# Tuning a nanobody against a Bacteroidaceae PH domain-containing protein

The target is a PH domain-containing protein from Bacteroidaceae, or one domain of it: MALPGLGLAIATTVYIYNSLCYVSLTDNSLIIRHKSNDKQKTVYSFSEIDAVIFEYSFLEGWKIGIRQGYIRKDYSILLMGKKELGELKKDLESYGIHVWTL

The starting nanobody, numbered sequentially rather than by an antibody scheme, is: QWQLVESGGGLVQAGGSLRLSCTASGFTVSEAPMGWYRQTAGNEREWVALIYVRGGTSYADSVKGRFTISRDNAKNTVYLQMNSLKPEDTAVYYCTASDLRGADPDMQYWGQGTPVTVSS

A model of the two together, with the target as the first chain:
């Protein structure tokens, strides 16, 4: 009747999937939107971004890190291809933002 | 090598003002996020204010509206203007800077600290 191991595995999988994010830029901000909840968004003013870090993990795919001072918050952007990543980097750099690819 | 030297601390009456200065060497203050922490005896350091490379600022709730962080690039100095001081603002104030050239966002440099005492 009870499948506690299966229930835990399902919950872990749903969390990872629901944390996928999309990135968009305005003239003065970077916006993180969550795929699982369109109303859940985080807006980063360019004046408060010290660096943007793109990092690839074999297990998690691409992540975008937003550095504000010594604090860094990471978001999964798995759906971004090589071309789109290059375009996003170019746009961020055109606004004067430090961008690192790790 | 990066160094930070604080000054401007001292004794002040409640309601008064002080301006702390943090002069940097080894880097340009506009190239690094910089901030202020404070520490009372027996407690962990408490974040106070931060100025980002691109000029945005943020403050701890306990100091919003009373403290202002700013930067003078010509003097390579960051300031903390502290107004409407209260006895609970008594602490040693530390300037910090974060090195963006490293992959580790936790790399910070610290000054020696400047003591501030607010008497009632």
């Amino acid at each position: 009747m009870a499948l506690p191991g299966l229930g835990l595995a399902i919950a872990t999988t749903v969390y990872i999937y629901n944390s996928l994010c999309y990135v968009s830029l305005t003239d003065n901000s970077l916006i993180i939107r969550h795929k699982s909840n369109d109303k859940q968004k985080t807006v980063y003013s360019f004046s408060e971004i010290d660096a943007v870090i793109f990092e690839y993990s074999f297990l998690e795919g691409w992540k975008i890190g937003i550095r504000q001072g010594y604090i860094r918050k990471d978001y999964s952007i798995l759906l971004m291809g090589k071309k789109e990543l290059g375009e996003l980097k170019k746009d961020l750099e055109s606004y004067g933002i430090h961008v690192w690819t790790l | 090598q990066w160094q930070l030297v604080e000054s401007g601390g001292g004794l002040v009456q409640a309601g008064g003002s002080l301006r702390l200065s943090c002069t940097a060497s080894g880097f340009t203050v506009s190239e690094a996020p910089m901030g202020w922490y404070r520490q009372t005896a027996g407690n962990e350091r408490e974040w106070v204010a931060l100025i980002y490379v691109r000029g945005g600022t943020s403050y701890a709730d306990s100091v919003k509206g009373r403290f202002t962080i700013s930067r003078d690039n010509a003097k390579n100095t960051v300031y903390l203007q502290m107004n409407s001081l209260k006895p609970e603002d008594t602490a040693v104030y530390y300037c910090t800077a974060s090195d963006l050239r490293g992959a580790d966002p936790d790399m910070q440099y610290w000054g020696q600290g400047t003591p501030v005492t607010v008497s009632s």

All structures and outcomes here are computed, so each verdict reflects a predicted interface, not a measured affinity.

## G102N and D106S

In the binder's CDR3, G102 grazes target R67, while D106 has no lasting contact. What happens when they become asparagine and serine?

The variant scores far above the starting design and becomes the parent for further swaps. N102 makes a backbone hydrogen bond with target R67, and binder Y52 and P105 gain contacts with target G69 and I71, respectively. Replacing glycine may steady the loop, though neither swap can be credited alone.

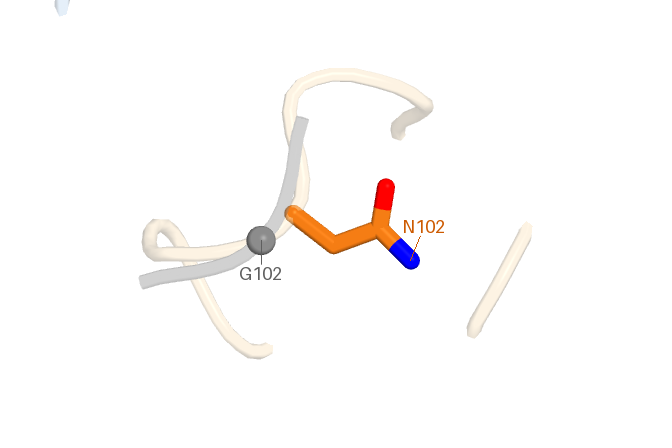
G102N, with the old side chain gray and the new one orange; target residues, blue in other close-ups, are too distant to appear. Only one of the repeated predictions is pictured each time, with dashes for its possible hydrogen bonds; some don't hold up in repeat predictions, and the text doesn't count them.

## R54V and P105Q

R54 in CDR2 hydrogen-bonds to the backbone of target F46, Y95 and G96, and P105 in CDR3 rests against target R67, Y70, I71 and R72. How do valine and glutamine compare?

They are expected to reduce affinity sharply, so the parent stays. V54 touches only target S47, and Q105 makes no stable contact. Binder A103 gains backbone bonds with target R67 and R72, apparently too little to offset the losses.

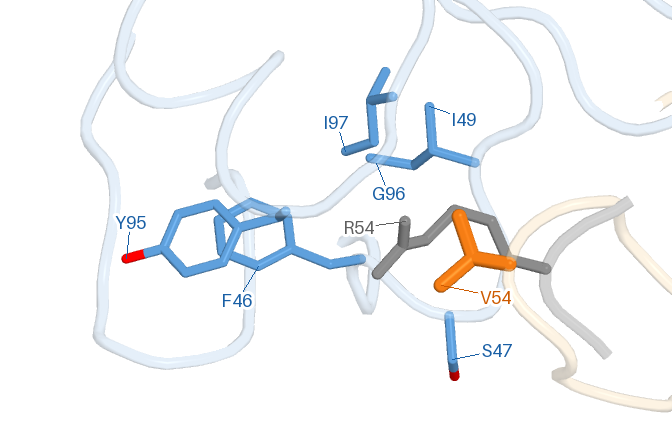
R54V beside target F46, S47, Y95 and G96.

## G35S and Y52V

G35 in CDR1 makes a backbone hydrogen bond with target Y70, while Y52 in CDR2 lies against target E48, D50, Q68 and G69. What if the first grows and the second shrinks?

The variant scores far below the parent and is dropped. It cannot be placed reliably on the target. Valine may cover too little surface, or serine may crowd target Y70.

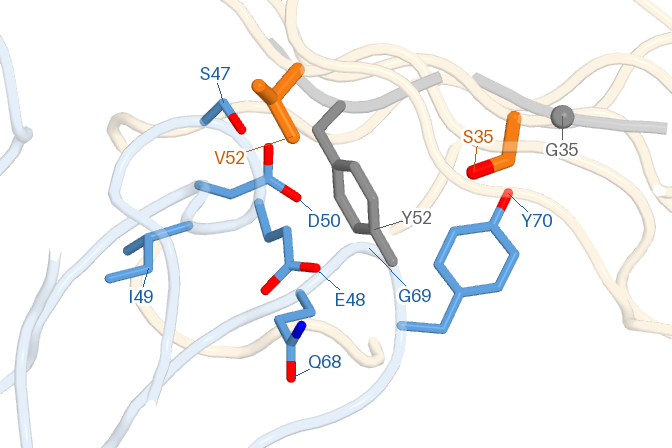
Y52V and G35S with target E48, D50, Q68, G69 and Y70.

## Y52K and P105D

Binder Y52 meets target E48 and D50, and binder P105 meets target R67 and R72. What comes of giving each site the charge opposite to its neighbors?

Predicted affinity falls steeply, and the parent is kept. No dependable binding arrangement emerges, suggesting that ring shape matters more than charge pairing at one or both sites.

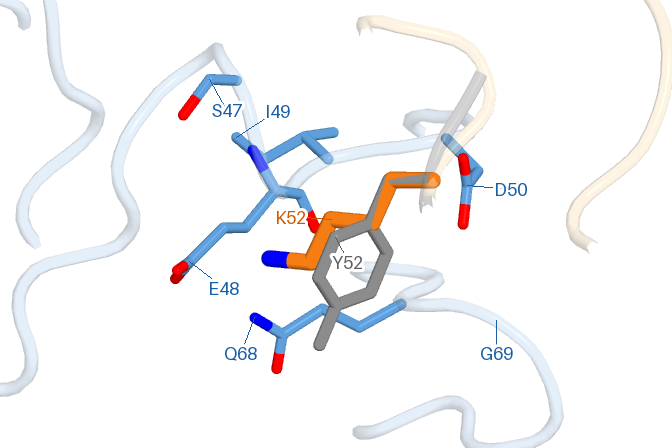
Y52K, laid onto the parent's pose, near target E48, D50 and Q68.

## P33Y and A97Y

P33 in CDR1 sits against target D50 and G69, and A97 in CDR3 brushes target Y70. How does tyrosine fare at both positions?

This pair lands far below the parent and is discarded. The binder's placement becomes uncertain, perhaps because one or both rings lack room.

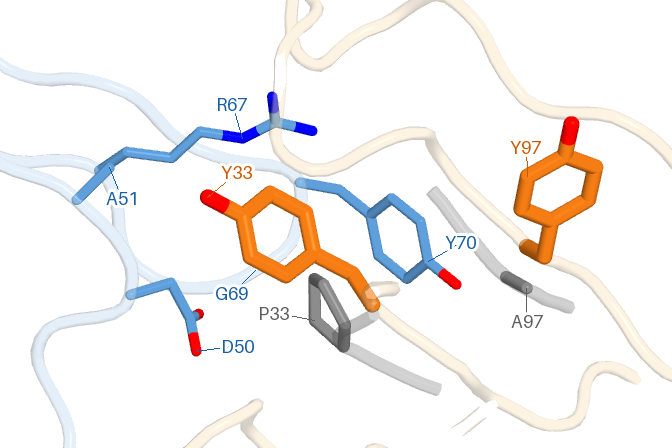
P33Y and A97Y with target D50, G69 and Y70.

## D99Y and P105W

D99 in CDR3 lightly touches target R67, while binder P105 contacts target R67 and Y70 through R72. What do two aromatic side chains do here?

They are expected to reduce affinity greatly and are not kept. Y99 finds no steady partner, and W105 only skims target R67. Binder A103 reaches target W100 and L102, but binder N102 loses its bond to target R67, so the added bulk probably shifts the loop.

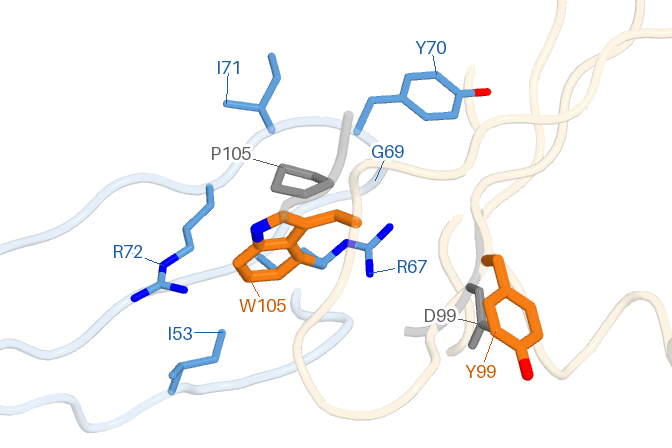
P105W and D99Y near target R67, Y70, I71 and R72.

## L100D and P105F

L100 in CDR3 leans on target D50 and R67, and binder P105 shares that arginine. Where do aspartate and phenylalanine leave the design?

Far below the parent, which stays. With no trustworthy model of the complex, the reasons are tentative: aspartate may be repelled by target D50, and phenylalanine cannot constrain the backbone as proline does.

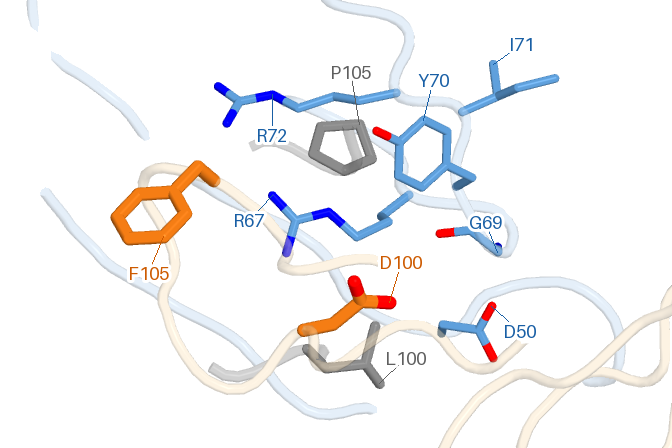
L100D and P105F with target D50, R67, Y70 and R72.

## P33K and R54N

Binder P33 touches target D50 and G69, while binder R54 bonds to the target backbone at F46, Y95 and G96. What if the positive charge moves from position 54 to 33?

A large drop in affinity is predicted, and both swaps are set aside. The binding geometry is unresolved. Asparagine is probably too short to replace arginine's bonds, and lysine may not fit proline's space.

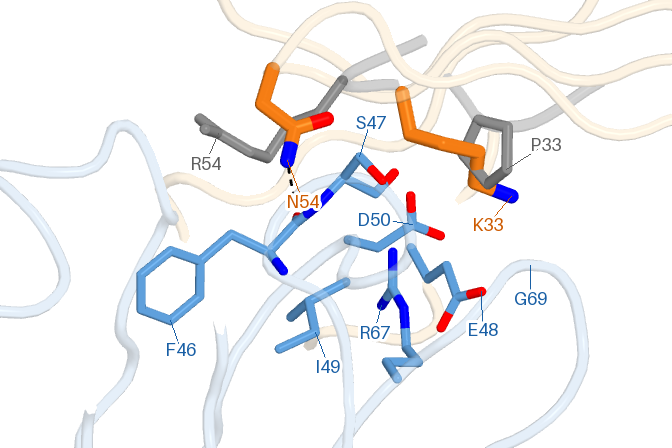
R54N and P33K near target F46, S47, D50 and G69.

## A97E

Binder A97 makes only glancing contact with target Y70. What does glutamate change?

This single swap scores far below the parent and is rejected. E97 has no persistent target contact, so contacts explain little. A charge at the base of CDR3 may disturb the loop's support.

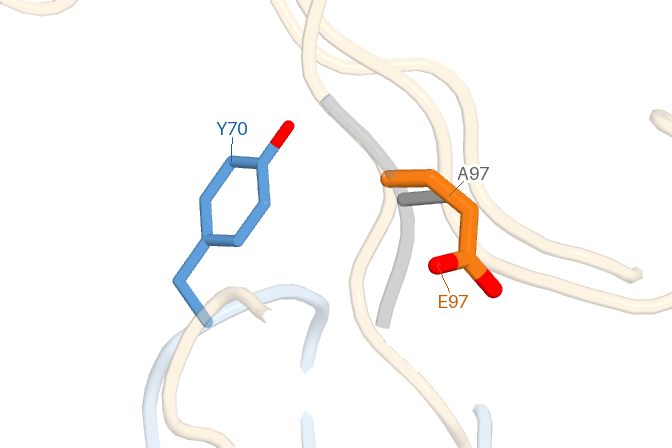
A97E beside target Y70.

## A103L

A103 in CDR3 just reaches target R67 and R72. How does the longer leucine do?

It is expected to enhance affinity, and this variant becomes the parent. L103 settles against W100 and L102 on a target strand. Its extra reach plausibly helps, though those particular contacts need not be the cause.

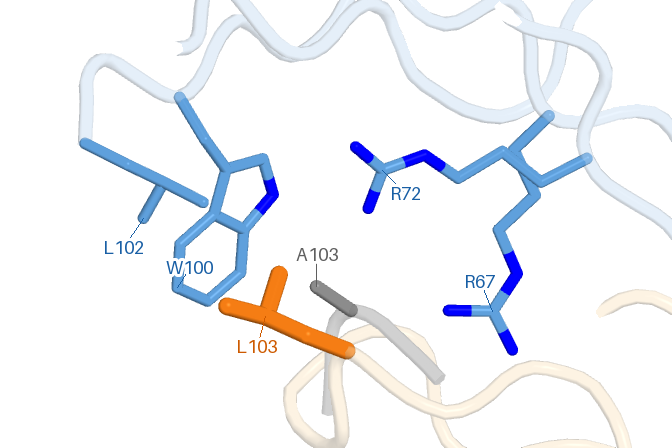
A103L with target R67, R72, W100 and L102.

## T96V and P105Y

T96 in CDR3 hydrogen-bonds to target Y70, and binder P105 now lies against target R67, Y70 and I71. What follows from valine and tyrosine?

The variant scores far below the parent, which is retained. V96 lacks threonine's hydroxyl and loses the bond. Y105 touches target R67 and bonds to R72, but leaves Y70 and I71. Both swaps give up contact with target Y70, a likely cost.

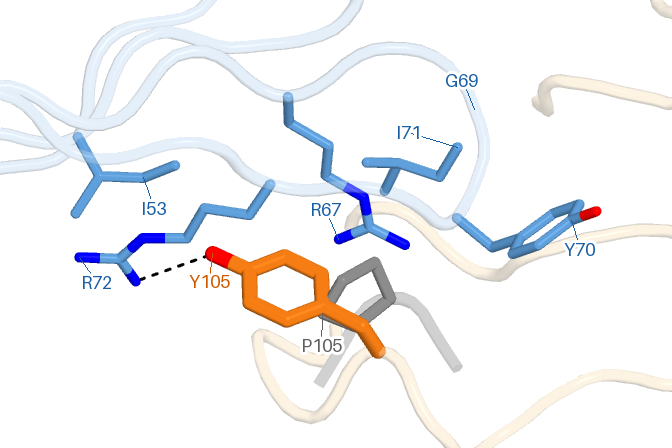
P105Y among target R67, Y70, I71 and R72.

## M107D and Q108L

Near the end of CDR3, M107 has no regular target contact, and Q108 rests on target Y70. What is the effect of aspartate and leucine?

The pair scores above the parent and is carried forward. D107 has no steady partner either, while L108 keeps the contact with target Y70. Binder T96 also nestles against that ring, and binder L100 gains a backbone bond with target R67. Leucine may suit the aromatic surface better, but its share cannot be separated from aspartate's.

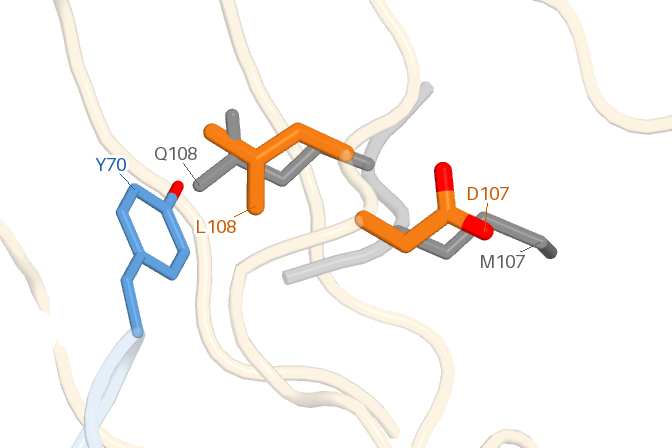
Q108L and M107D with target Y70.

## L50F

L50 in CDR2 contacts target G69 and Y70. How does a larger hydrophobic side chain compare?

Phenylalanine is expected to reduce affinity substantially, so leucine stays. F50 keeps target Y70 but loses G69, suggesting that a flat ring fits this target loop less closely.

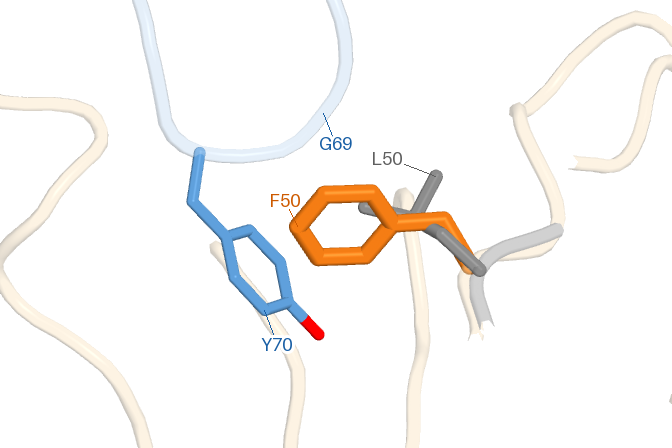
L50F beside target G69 and Y70.

## Y52W

Binder Y52 spans target E48, D50, Q68 and G69. What happens with tryptophan's broader ring?

The variant falls far below the parent, and tyrosine remains. W52 loses target G69, and backbone bonds disappear between binder G56 and target S47 and between binder L100 and target R67. The larger ring may wedge the surfaces apart.

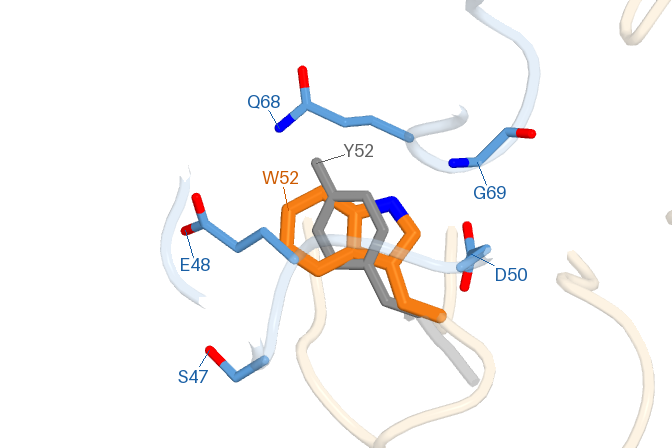
Y52W with target S47, E48, D50, Q68 and G69.

## G55Y

G55 in CDR2 grazes target S47. What does adding a tyrosine side chain do?

It scores far below the parent and is left behind. Y55 still only grazes target S47, so contacts do not account for the result. Glycine may permit a turn that positions binder R54 and G56.

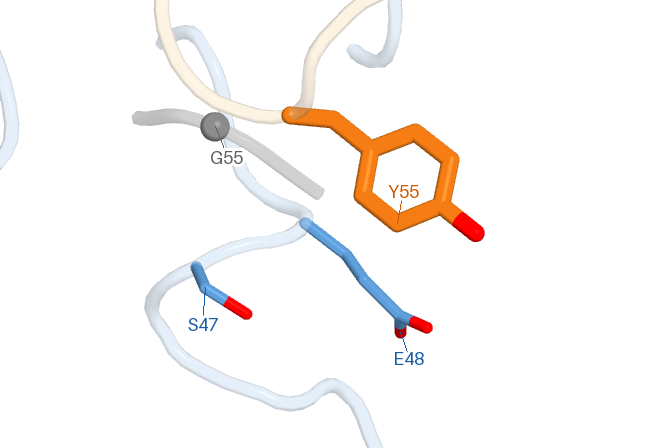
G55Y near target S47 and E48.

## L103Q

In the current parent, L103 only brushes target R67, R72, W100 and L102. How does polar glutamine compare?

It scores about level with the parent, so leucine is kept. Q103 lightly touches target R67 alone. Hydrophobic packing therefore seems dispensable here, and the earlier gain over alanine may owe more to size.

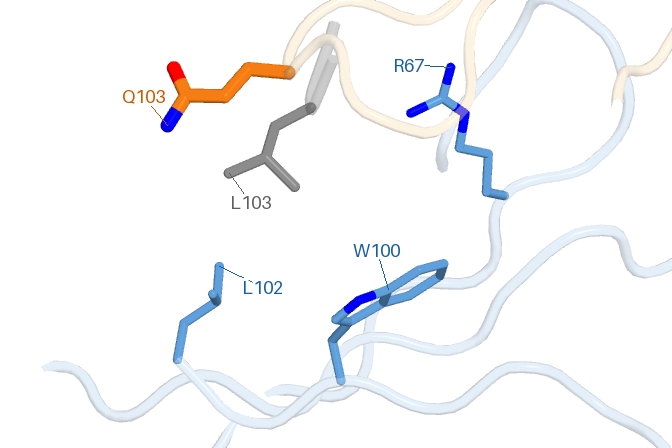
L103Q with target R67, W100 and L102.

## G102N, A103L, D106S, M107D and Q108L together

The best variant of the series carries these five CDR3 swaps, scores far above the starting design and has a confidently predicted interface.

Its sequence is: QWQLVESGGGLVQAGGSLRLSCTASGFTVSEAPMGWYRQTAGNEREWVALIYVRGGTSYADSVKGRFTISRDNAKNTVYLQMNSLKPEDTAVYYCTASDLRNLDPSDLYWGQGTPVTVSS

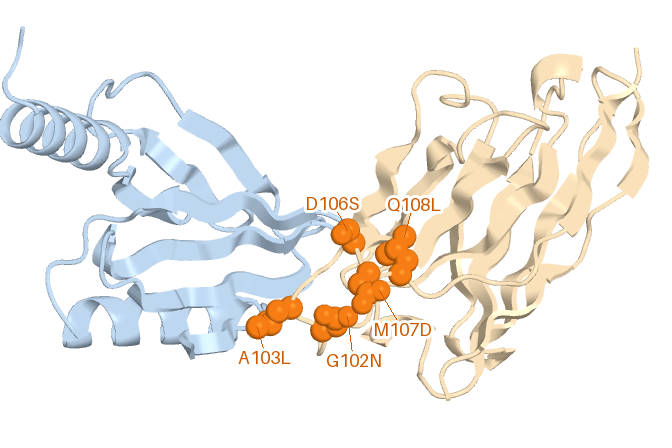
The final complex, with the target pale blue, the binder pale orange and side chains that differ from the start as orange spheres.

The predictions favor a binder that closely surrounds target Y70, with hydrogen bonds from G35 and T96 and packing from Y37, L50, P105 and L108. Target R67 is a second focus, hydrogen-bonded by binder S98 and through backbone bonds with binder D99, L100 and N102.

In CDR2, they favor tyrosine at 52 against target E48, D50, Q68 and G69, glycine at 55, and a long hydrogen-bond donor, arginine, at 54. Compact prolines appear preferred at binder positions 33 and 105, although these, like R54, are changed only in paired swaps. Binder position 103 accepts leucine or glutamine.

The predictions argue against larger rings at binder positions 50 and 52, bulk at 55 and glutamate at 97. Every variant that replaces P105 also scores far lower, so close fit and loop shape seem to count for more on this target than added bulk or charge.